# Mutating a minibinder against a glucose/sorbosone dehydrogenase domain-containing protein

Target sequence: MLTLLGNNRFAFAIDPKSKAVWSGGAGQDSLSGGHPYEYLDPVSTRPTPSDYGWPVCEENHVAYTQEANCSTIIIPKLVFPAYSTIIGATFYPLKLNGLPYAFPAKWRGSLFVSMRGSWHVNSSGVPWDAPHVAFVPFGLKTRMPIKSVNWGDPYSQWIEFFTGFQDAKGNRIGRCTGVAVGPKGSLFVADDTTGNIYRIRPTTANC

Starting binder sequence: SPEFTIENLVPGSEGDSDNAKTKPVPPGLPLKINYPAIRDAVKVKIATAKADGDEELTRQLTADYEDVVRAMQ

The two are predicted to dock like this:
Amino acid sequence: MLTLLGNNRFAFAIDPKSKAVWSGGAGQDSLSGGHPYEYLDPVSTRPTPSDYGWPVCEENHVAYTQEANCSTIIIPKLVFPAYSTIIGATFYPLKLNGLPYAFPAKWRGSLFVSMRGSWHVNSSGVPWDAPHVAFVPFGLKTRMPIKSVNWGDPYSQWIEFFTGFQDAKGNRIGRCTGVAVGPKGSLFVADDTTGNIYRIRPTTANC
Amino acid sequence: SPEFTIENLVPGSEGDSDNAKTKPVPPGLPLKINYPAIRDAVKVKIATAKADGDEELTRQLTADYEDVVRAMQ
């Protein structure tokens, strides 16, 4: 499948129900303040070649030149703030019943996304985006984020699930890079700056 | 008690097991699960399940909501 996803740093995840391949990247670098947004989209369901507009269009059909025709580029289904640095993604499985660390039903079939955080800083020297793991609630029937894209608010479709890697002054104790579900249901988060691997599991196993 | 436990694993240990070896979480900012945001997300999922008429899912999510609220206390 030929896909035009943007510049670099691709996350990939396979939907456990639809088998769609979700992938994404940054749009065009540094061409508009706070844009382009980073994104994930079910690229395996899209026409090939899949055109997300890099380098002349933003994902919401916004052209950088008068000659560009952005009317046919794909609008992604899930967006994140510019400079988030999406590195990893995984769906929580649907069927982990009987495993000691399986997450409760509210988590199953939804998406976890690891964000390494920005290298770009605001005028006070504080990075725009903190490292964290985001959680994206999905509809079980639609297999889409429960909220549609809001191009005015790239925070609206997801929540910061696993946080605390950065303080208000921008000091960091780690950066999230990998996210995966283990064979017994725990969520694992890798941090490439410290070498730490965090396990997140239900406190009460055997539920 | 919290819904989730966060463990910092010793390199090379068997990670997803009862016998995983752990080390302290780095000092400074407390690494945490964002329970207020989870509570709010579960509330949205409840509203969706109710609108769909899915009574069993509504009951499951309502119990999950109560678990998150307890974890915040």
């Amino acid at each position: 499948m030929l896909t035009l996803l943007g510049n670099n740093r691709f996350a990939f995840a396979i939907d456990p129900k639809s088998k769609a391949v979700w992938s994404g990247g940054a749009g065009q670098d540094s061409l508009s303040g706070g844009h382009p947004y980073e994104y994930l989209d079910p690229v395996s369901t899209r026409p090939t070649p899949s055109d997300y507009g890099w380098p002349v269009c933003e994902e919401n059909h916004v052209a950088y030149t008068q000659e560009a025709n952005c009317s046919t580029i794909i609008i992604p289904k899930l967006v994140f703030p510019a400079y988030s640095t999406i590195i990893g993604a995984t769906f929580y499985p649907l069927k982990l019943n009987g495993l000691p660390y399986a997450f409760p039903a509210k988590w199953r079939g939804s998406l976890f996304v690891s964000m390494r955080g920005s290298w770009h800083v605001n005028s006070s020297g504080v990075p725009w985006d903190a490292p964290h793991v985001a959680f994206v609630p999905f509809g079980l029937k639609t297999r889409m984020p429960i909220k549609s894209v809001n191009w005015g608010d790239p925070y609206s479709q997801w929540i910061e699930f696993f946080t605390g890697f950065q303080d208000a002054k921008g000091n960091r104790i780690g950066r999230c890079t990998g996210v995966a579900v283990g064979p017994k249901g725990s969520l694992f988060v890798a941090d490439d700056t410290t070498g730490n691997i965090y396990r997140i599991r239900p406190t009460t196993a055997n539920c | 008690s919290p819904e989730f436990t966060i463990e910092n694993l010793v390199p090379g240990s068997e990670g997803d097991s009862d016998n995983a070896k752990t080390k302290p979480v780095p000092p400074g900012l407390p690494l945490k699960i964002n329970y207020p945001a989870i509570r709010d997300a579960v509330k949205v999922k409840i509203a969706t399940a109710k609108a769909d008429g899915d009574e069993e899912l509504t009951r499951q999510l309502t119990a999950d909501y109560e678990d998150v609220v307890r974890a915040m206390q």

All structures and outcomes described here came from computational predictions rather than laboratory measurements.

## Round 1: T5I

T5I left the modelled interaction essentially unchanged, so the starting design remained the baseline. On the binder's first strand, T5 had hydrogen-bonded to target T203 and paired its backbone with target R201. Isoleucine kept the pairing and replaced the T203 hydrogen bonds with nonpolar contact. Both residues are beta-branched and suit a strand, which may explain the even trade.

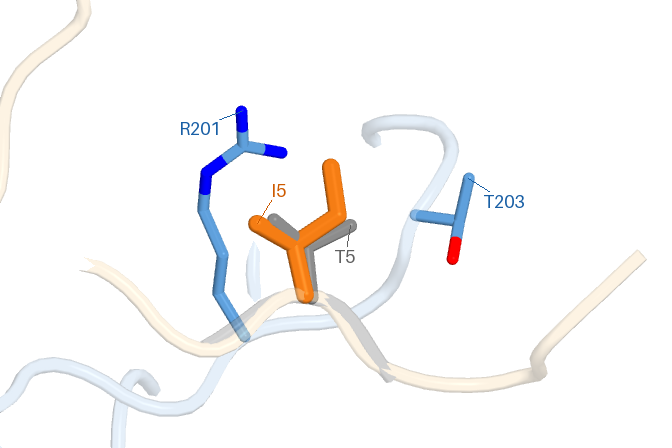
T5I beside target R201 and T203, with the old side chain in gray, the new one in orange and target residues in blue. Only one of the repeated predictions is pictured each time, with dashes for its possible hydrogen bonds; only those that persist from model to model count as bonds in the text.

## Round 2: E7D/K45L

E7D/K45L gave a predicted gain and became the baseline. In the first strand, the shorter D7 retained salt bridges to target R199 and R201, though it no longer lay against R201. In the first helix, K45 had touched target P137 and hydrogen-bonded to the backbone of target K106. L45 instead made nonpolar contact with both and reached target I146. Leucine plausibly suited that patch, but neither mutation was tested alone.

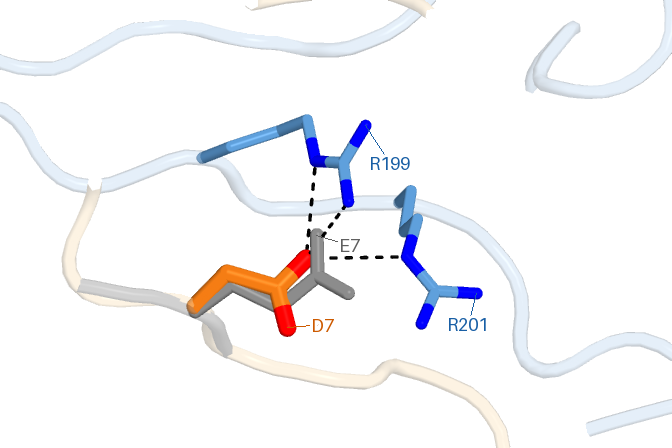
E7D with target R199 and R201.

## Round 3: N8F/D52N

The calculation disfavored N8F/D52N, and the pair was dropped. Binder N8, in the first strand, had rested against target N196 and Y198, whereas phenylalanine touched only Y198. In the first helix, D52 had made a backbone hydrogen bond to target K141, but asparagine found no lasting partner. Binder K23 and P26 also lost their contacts with target N196 and Y198, respectively, so the ring may have unsettled its neighbors.

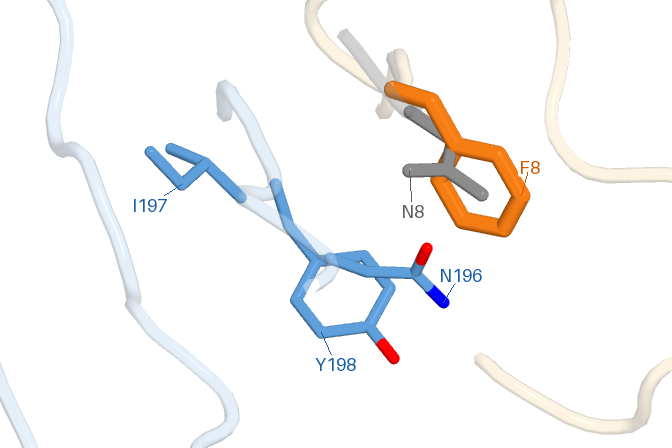
N8F with target N196, I197 and Y198.

## Round 4: F4S

F4S produced a predicted loss and was not kept. The binder's F4 ring had sat among target F103, W107, F161, I200, R201 and P202, a largely hydrophobic pocket beside the first strand. Serine only grazed that site. A small polar side chain probably left the pocket unfilled, and new contacts between binder D16 and target R201 did not make up the difference.

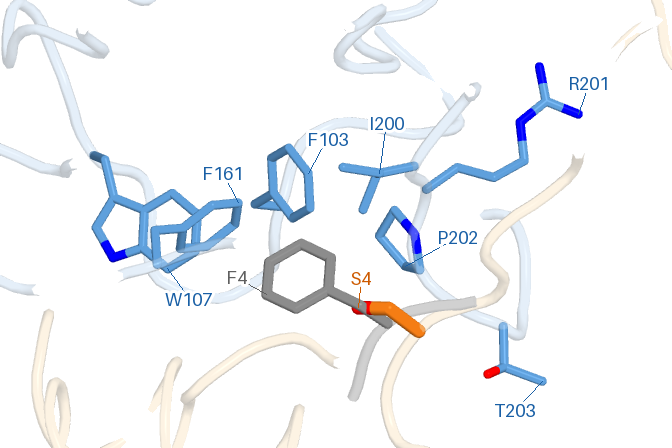
F4S with target F103, W107, F161 and their neighbors.

## Round 5: F4V/D16T

With F4V/D16T the modelled interaction got weaker, and the baseline stood. Valine was hydrophobic but reached only target F103 and R201, missing the rest of the pocket. In the binder's loop, D16 had hydrogen-bonded to target S186 and the backbone of target K184 and G185, an arrangement well suited to a carboxylate. Threonine held none of these contacts. Either change could have accounted for the loss.

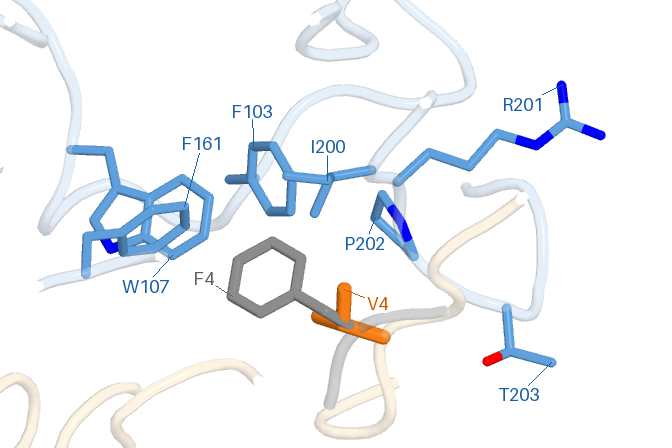
F4V with target F103, W107, F161, R201 and nearby residues.

## Round 6: Q60Y/D64Y

Q60Y/D64Y brought a large predicted loss and was discarded. Both positions lay in the binder's second helix. Y60 traded glutamine's contact with target A105 for contacts with target K106 and L140. Y64 reached target W107 and F135 but gave up aspartate's hydrogen bonds to the backbone of target A105 and K106. Binder N34 and A37 also came away from target F161 and I159, suggesting that the added bulk displaced the helices.

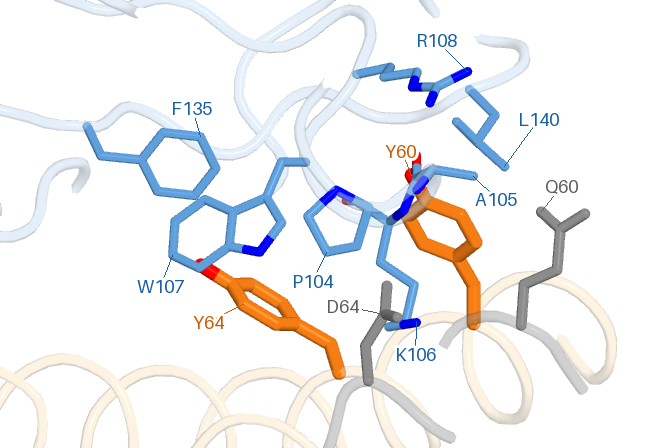
Q60Y/D64Y with target A105, K106, W107, F135 and L140.

## Round 7: V42A

V42A alone made the modelled interaction much weaker, so valine stayed. From the first helix, V42 had leaned against target K106, which alanine no longer did consistently. Binder I38, L45 and V68 lost touch with K106 as well. Lysine's long hydrocarbon stem offers a nonpolar surface, and this valine apparently supported a whole cluster of side chains around it.

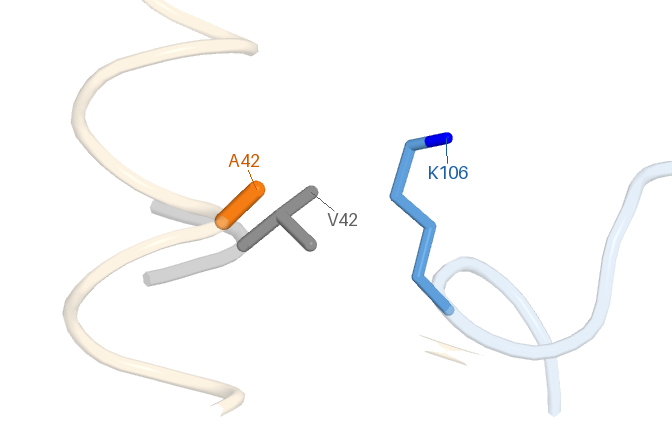
V42A beside target K106.

## Round 8: N8A/V42I

N8A/V42I was expected to hurt and was set aside. Alanine at binder position 8 kept contact with target Y198 but lost N196, as phenylalanine had. I42 still met target K106, yet binder I38 no longer did. The extra methyl group may have crowded the cluster, although its effect could not be separated from that of N8A.

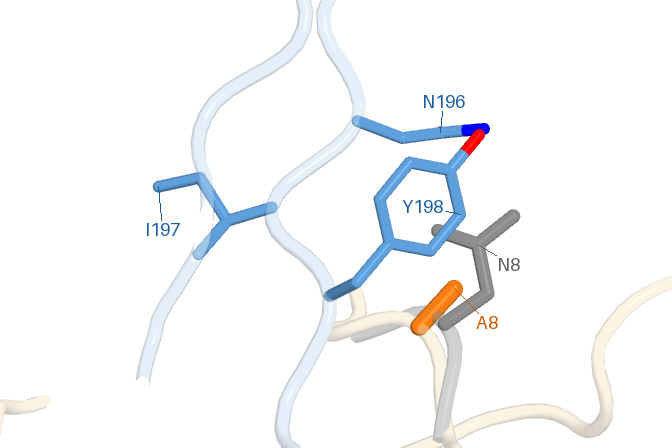
N8A with target N196, I197 and Y198.

## Round 9: K32Y/D52R

The result of K32Y/D52R was a predicted loss, leaving the baseline in place. In the second strand, Y32 preserved the backbone pairing with target T163 and added contact with T163 and G164. R52 exchanged aspartate's contacts with target K141 for a hydrogen bond to the backbone of target I146. A positive charge near K141 may have been unwelcome, and binder N34, A37 and I38 each lost a contact too.

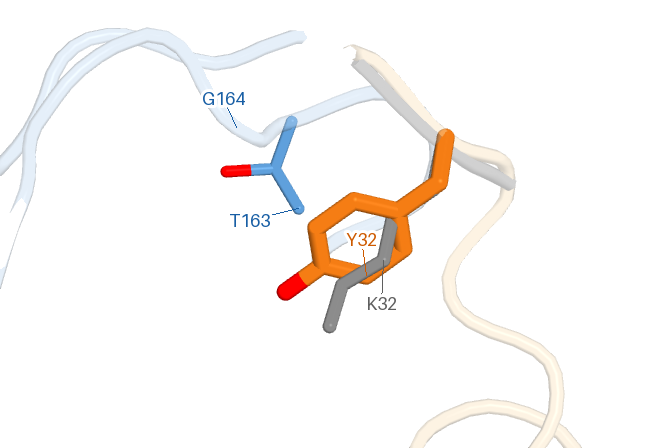
K32Y with target T163 and G164.

## Round 10: I33V/D64W

I33V/D64W was strongly disfavored by the calculation and went no further. Just past the second strand, binder I33 had touched target F161, F162 and I200, while the smaller valine reached only F161. Like tyrosine before it, W64 contacted target W107 and F135 at the expense of aspartate's hydrogen bonds. The repeated pattern suggested that large rings fit poorly there, though both came with a second mutation.

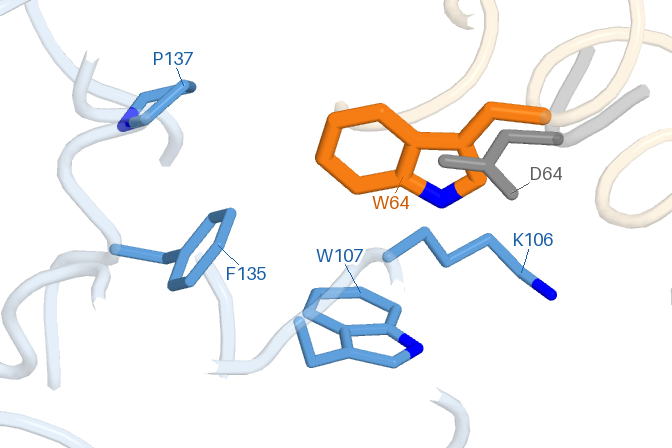
D64W with target K106, W107, F135 and P137, the old binder laid onto the new pose.

## Round 11: E3L/Q60E

E3L/Q60E made no appreciable predicted difference and was not adopted. Near the binder's N-terminus, leucine gave up the E3 salt bridge to target K106 but maintained backbone pairing with target T203. In the second helix, E60 only brushed target A105, where glutamine had rested. Neither side-chain contact seemed essential, perhaps because water competes well for exposed polar groups.

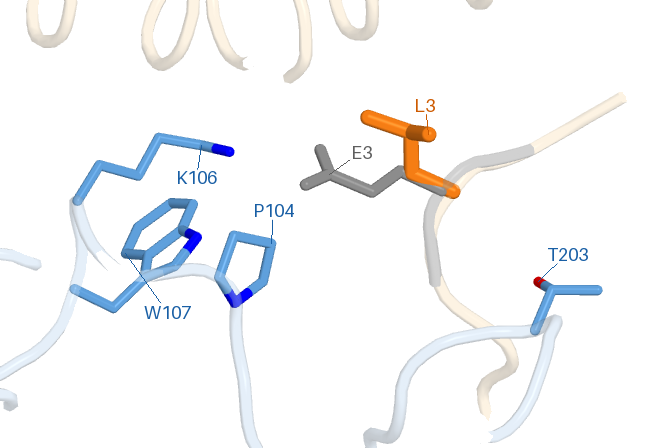
E3L with target P104, K106, W107 and T203.

## Round 12: P30V

The calculation favored P30V, which joined the baseline. Proline and valine both made only glancing contact with target T163 and G164, so direct contacts did not explain the gain. Position 30 lay in the binder's second strand, and valine, with its backbone NH and strong strand preference, may have suited that conformation better. Nearby, binder P26 moved from target Y198 to T194.

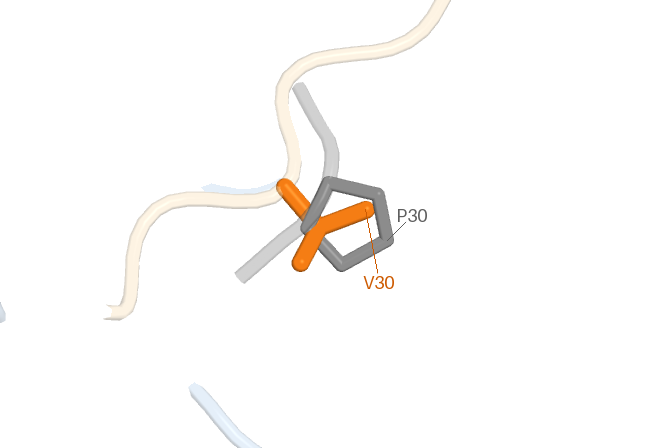
P30V, with no target residue close enough to be drawn.

## Round 13: T5I/L31I

T5I/L31I made the modelled interaction stronger, and both mutations were carried forward. I5 made the same trade at target T203 as in round 1. In the second strand, L31 had contacted target F162, G164, F165 and Y198, whereas I31 met F161, F162 and I200.

The strand appeared to shift register: binder V30 now paired with target T163, and binder K32 with target F161. Since T5I had been neutral on its own, L31I was the likelier contributor, but it was never tested separately.

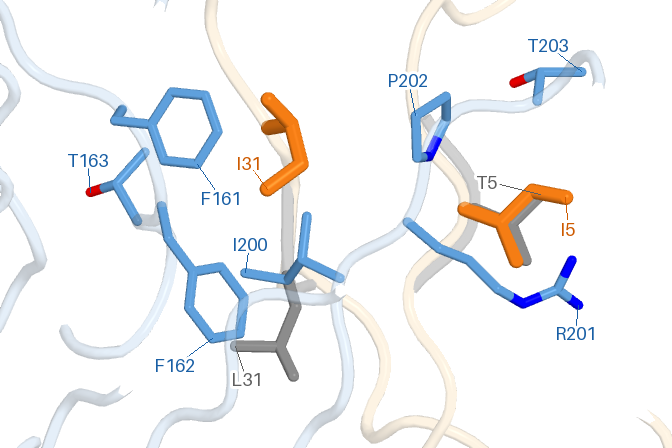
T5I/L31I with target F161, F162, I200, R201 and T203.

## Round 14: L29V/A41E

The prediction hardly moved with L29V/A41E, so the baseline was retained. Binder L29, in the loop before the second strand, now covered target F162, G164, F165, I173 and Y198. Valine kept only F162 and F165. In the first helix, E41 preserved alanine's contact with target P137 and extended to I146. The changes may have offset each other, or both may have been minor.

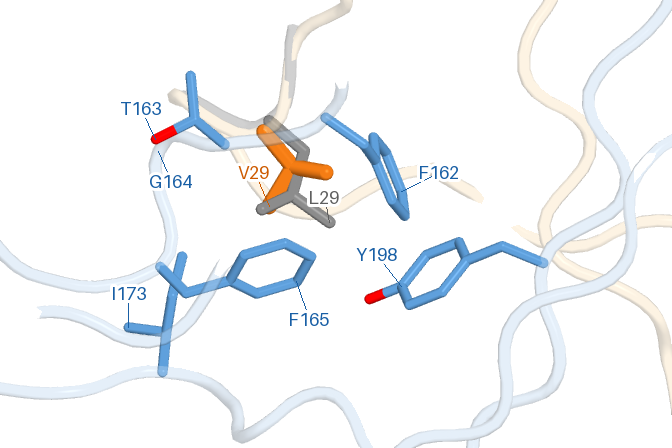
L29V with target F162, F165, I173 and Y198.

## Round 15: L29F/L45A

L29F/L45A came out level with the baseline in the calculation and was not kept. F29 touched the same target residues as leucine, so this hydrophobic patch seemed able to accept a ring. A45 stayed against target L140 but lost I146, while binder T48 picked up target K141. In this combination, a long side chain at position 45 was dispensable.

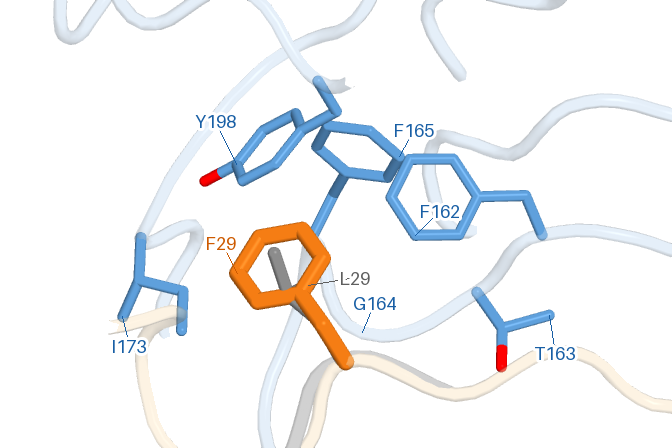
L29F with target F162, F165, I173 and Y198.

## Round 16: F4Y/D7S

A predicted loss followed F4Y/D7S, and the pair was rejected. Binder Y4 retained most of the pocket contacts, with a hydrogen bond to target W107 replacing nonpolar contact there. S7 kept its backbone pairing with target R199 but could not form the salt bridges to R199 and R201. Removing that charge was a plausible cause, though placing a hydroxyl in a hydrophobic pocket could also have been costly.

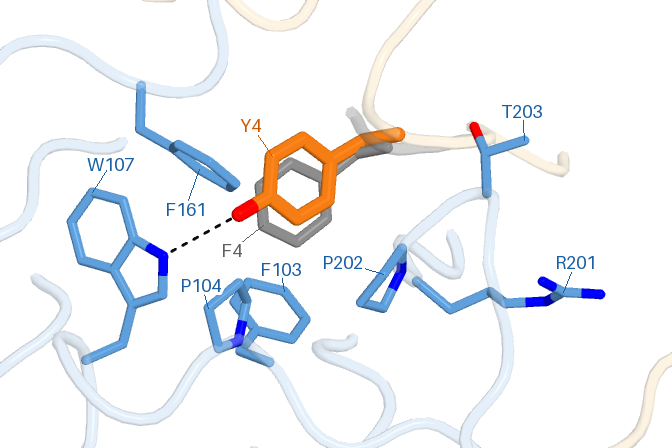
F4Y with target F103, W107, F161 and neighboring residues.

## Round 17: A41S/L61R

A41S/L61R was expected to hurt badly, and the baseline was unchanged. Binder S41 still touched target P137. In the second helix, L61 had nestled against target A105 and K106, but arginine only skimmed them, and binder V42 lost K106 too. A positive charge beside that lysine may have disrupted the nonpolar cluster, although a contribution from serine could not be excluded.

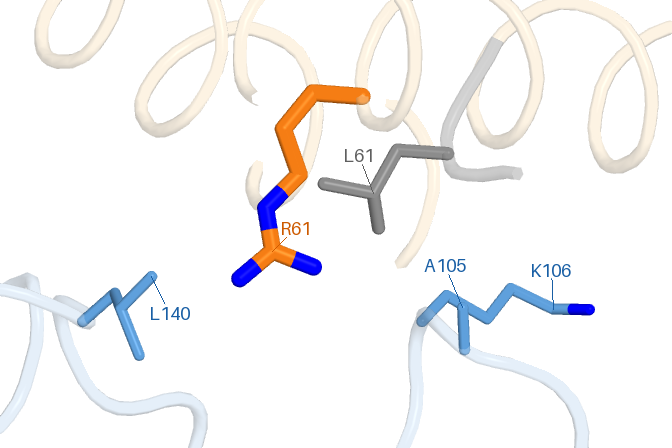
L61R with target A105, K106 and L140.

## Round 18: N8L/D18P

N8L/D18P yielded neither a predicted gain nor a loss and was left out. Unlike phenylalanine and alanine, leucine at binder position 8 maintained contact with both target N196 and Y198, hinting that fit mattered more than polarity. In the binder's loop, P18 gave up aspartate's hydrogen bonds to target Y101 with no evident net cost.

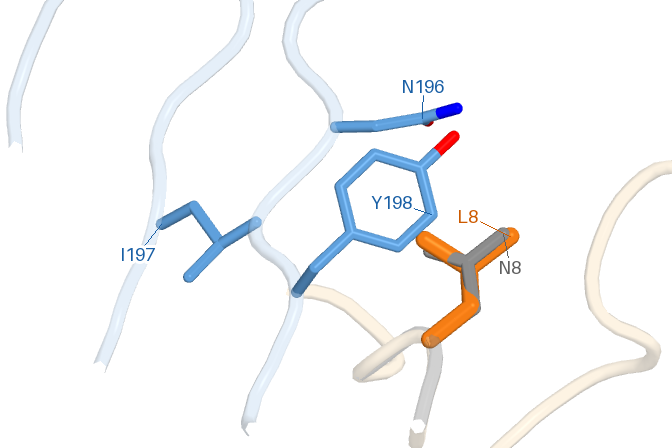
N8L with target N196, I197 and Y198.

## The final design

The best design was the round 13 baseline, carrying T5I/E7D/P30V/L31I/K45L. The calculation favored it over the start by a wide margin, and its interface was predicted with confidence.

Final binder sequence: SPEFIIDNLVPGSEGDSDNAKTKPVPPGLVIKINYPAIRDAVKVLIATAKADGDEELTRQLTADYEDVVRAMQ

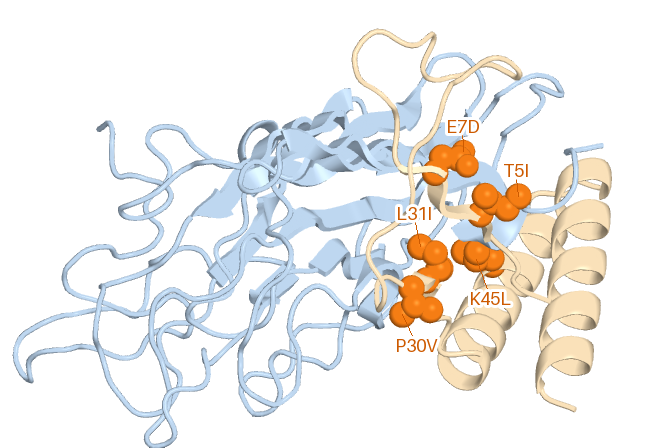
The final complex, with the target in pale blue, the binder in pale orange and side chains that differ from the start as orange spheres.

## What this target wants from a binder

The predictions favored a first strand paired along target I197 to T203, with phenylalanine at binder position 4 filling the pocket around target F103, W107 and F161. They also supported an acidic residue at binder position 7 facing target R199 and R201, and aspartate at 16 against the target loop from K184 to S186, though both were tested only in pairs. Binder position 8 fared best with a medium-sized side chain spanning target N196 and Y198.

Along target F161 to T163, the calculation preferred a second strand with beta-branched residues at binder positions 30 and 31. A hydrophobic residue at 29 covered the patch around target F162 and F165, with some freedom in size.

Around target K106, the favored arrangement was binder I38, V42 and L61 against the lysine's stem, with D64 hydrogen-bonding to the nearby backbone. The largest predicted losses came from shrinking V42 to alanine and from designs with a large ring at 64 or arginine at 61. Those changes, along with a small side chain at position 4, were the clearest ones to avoid.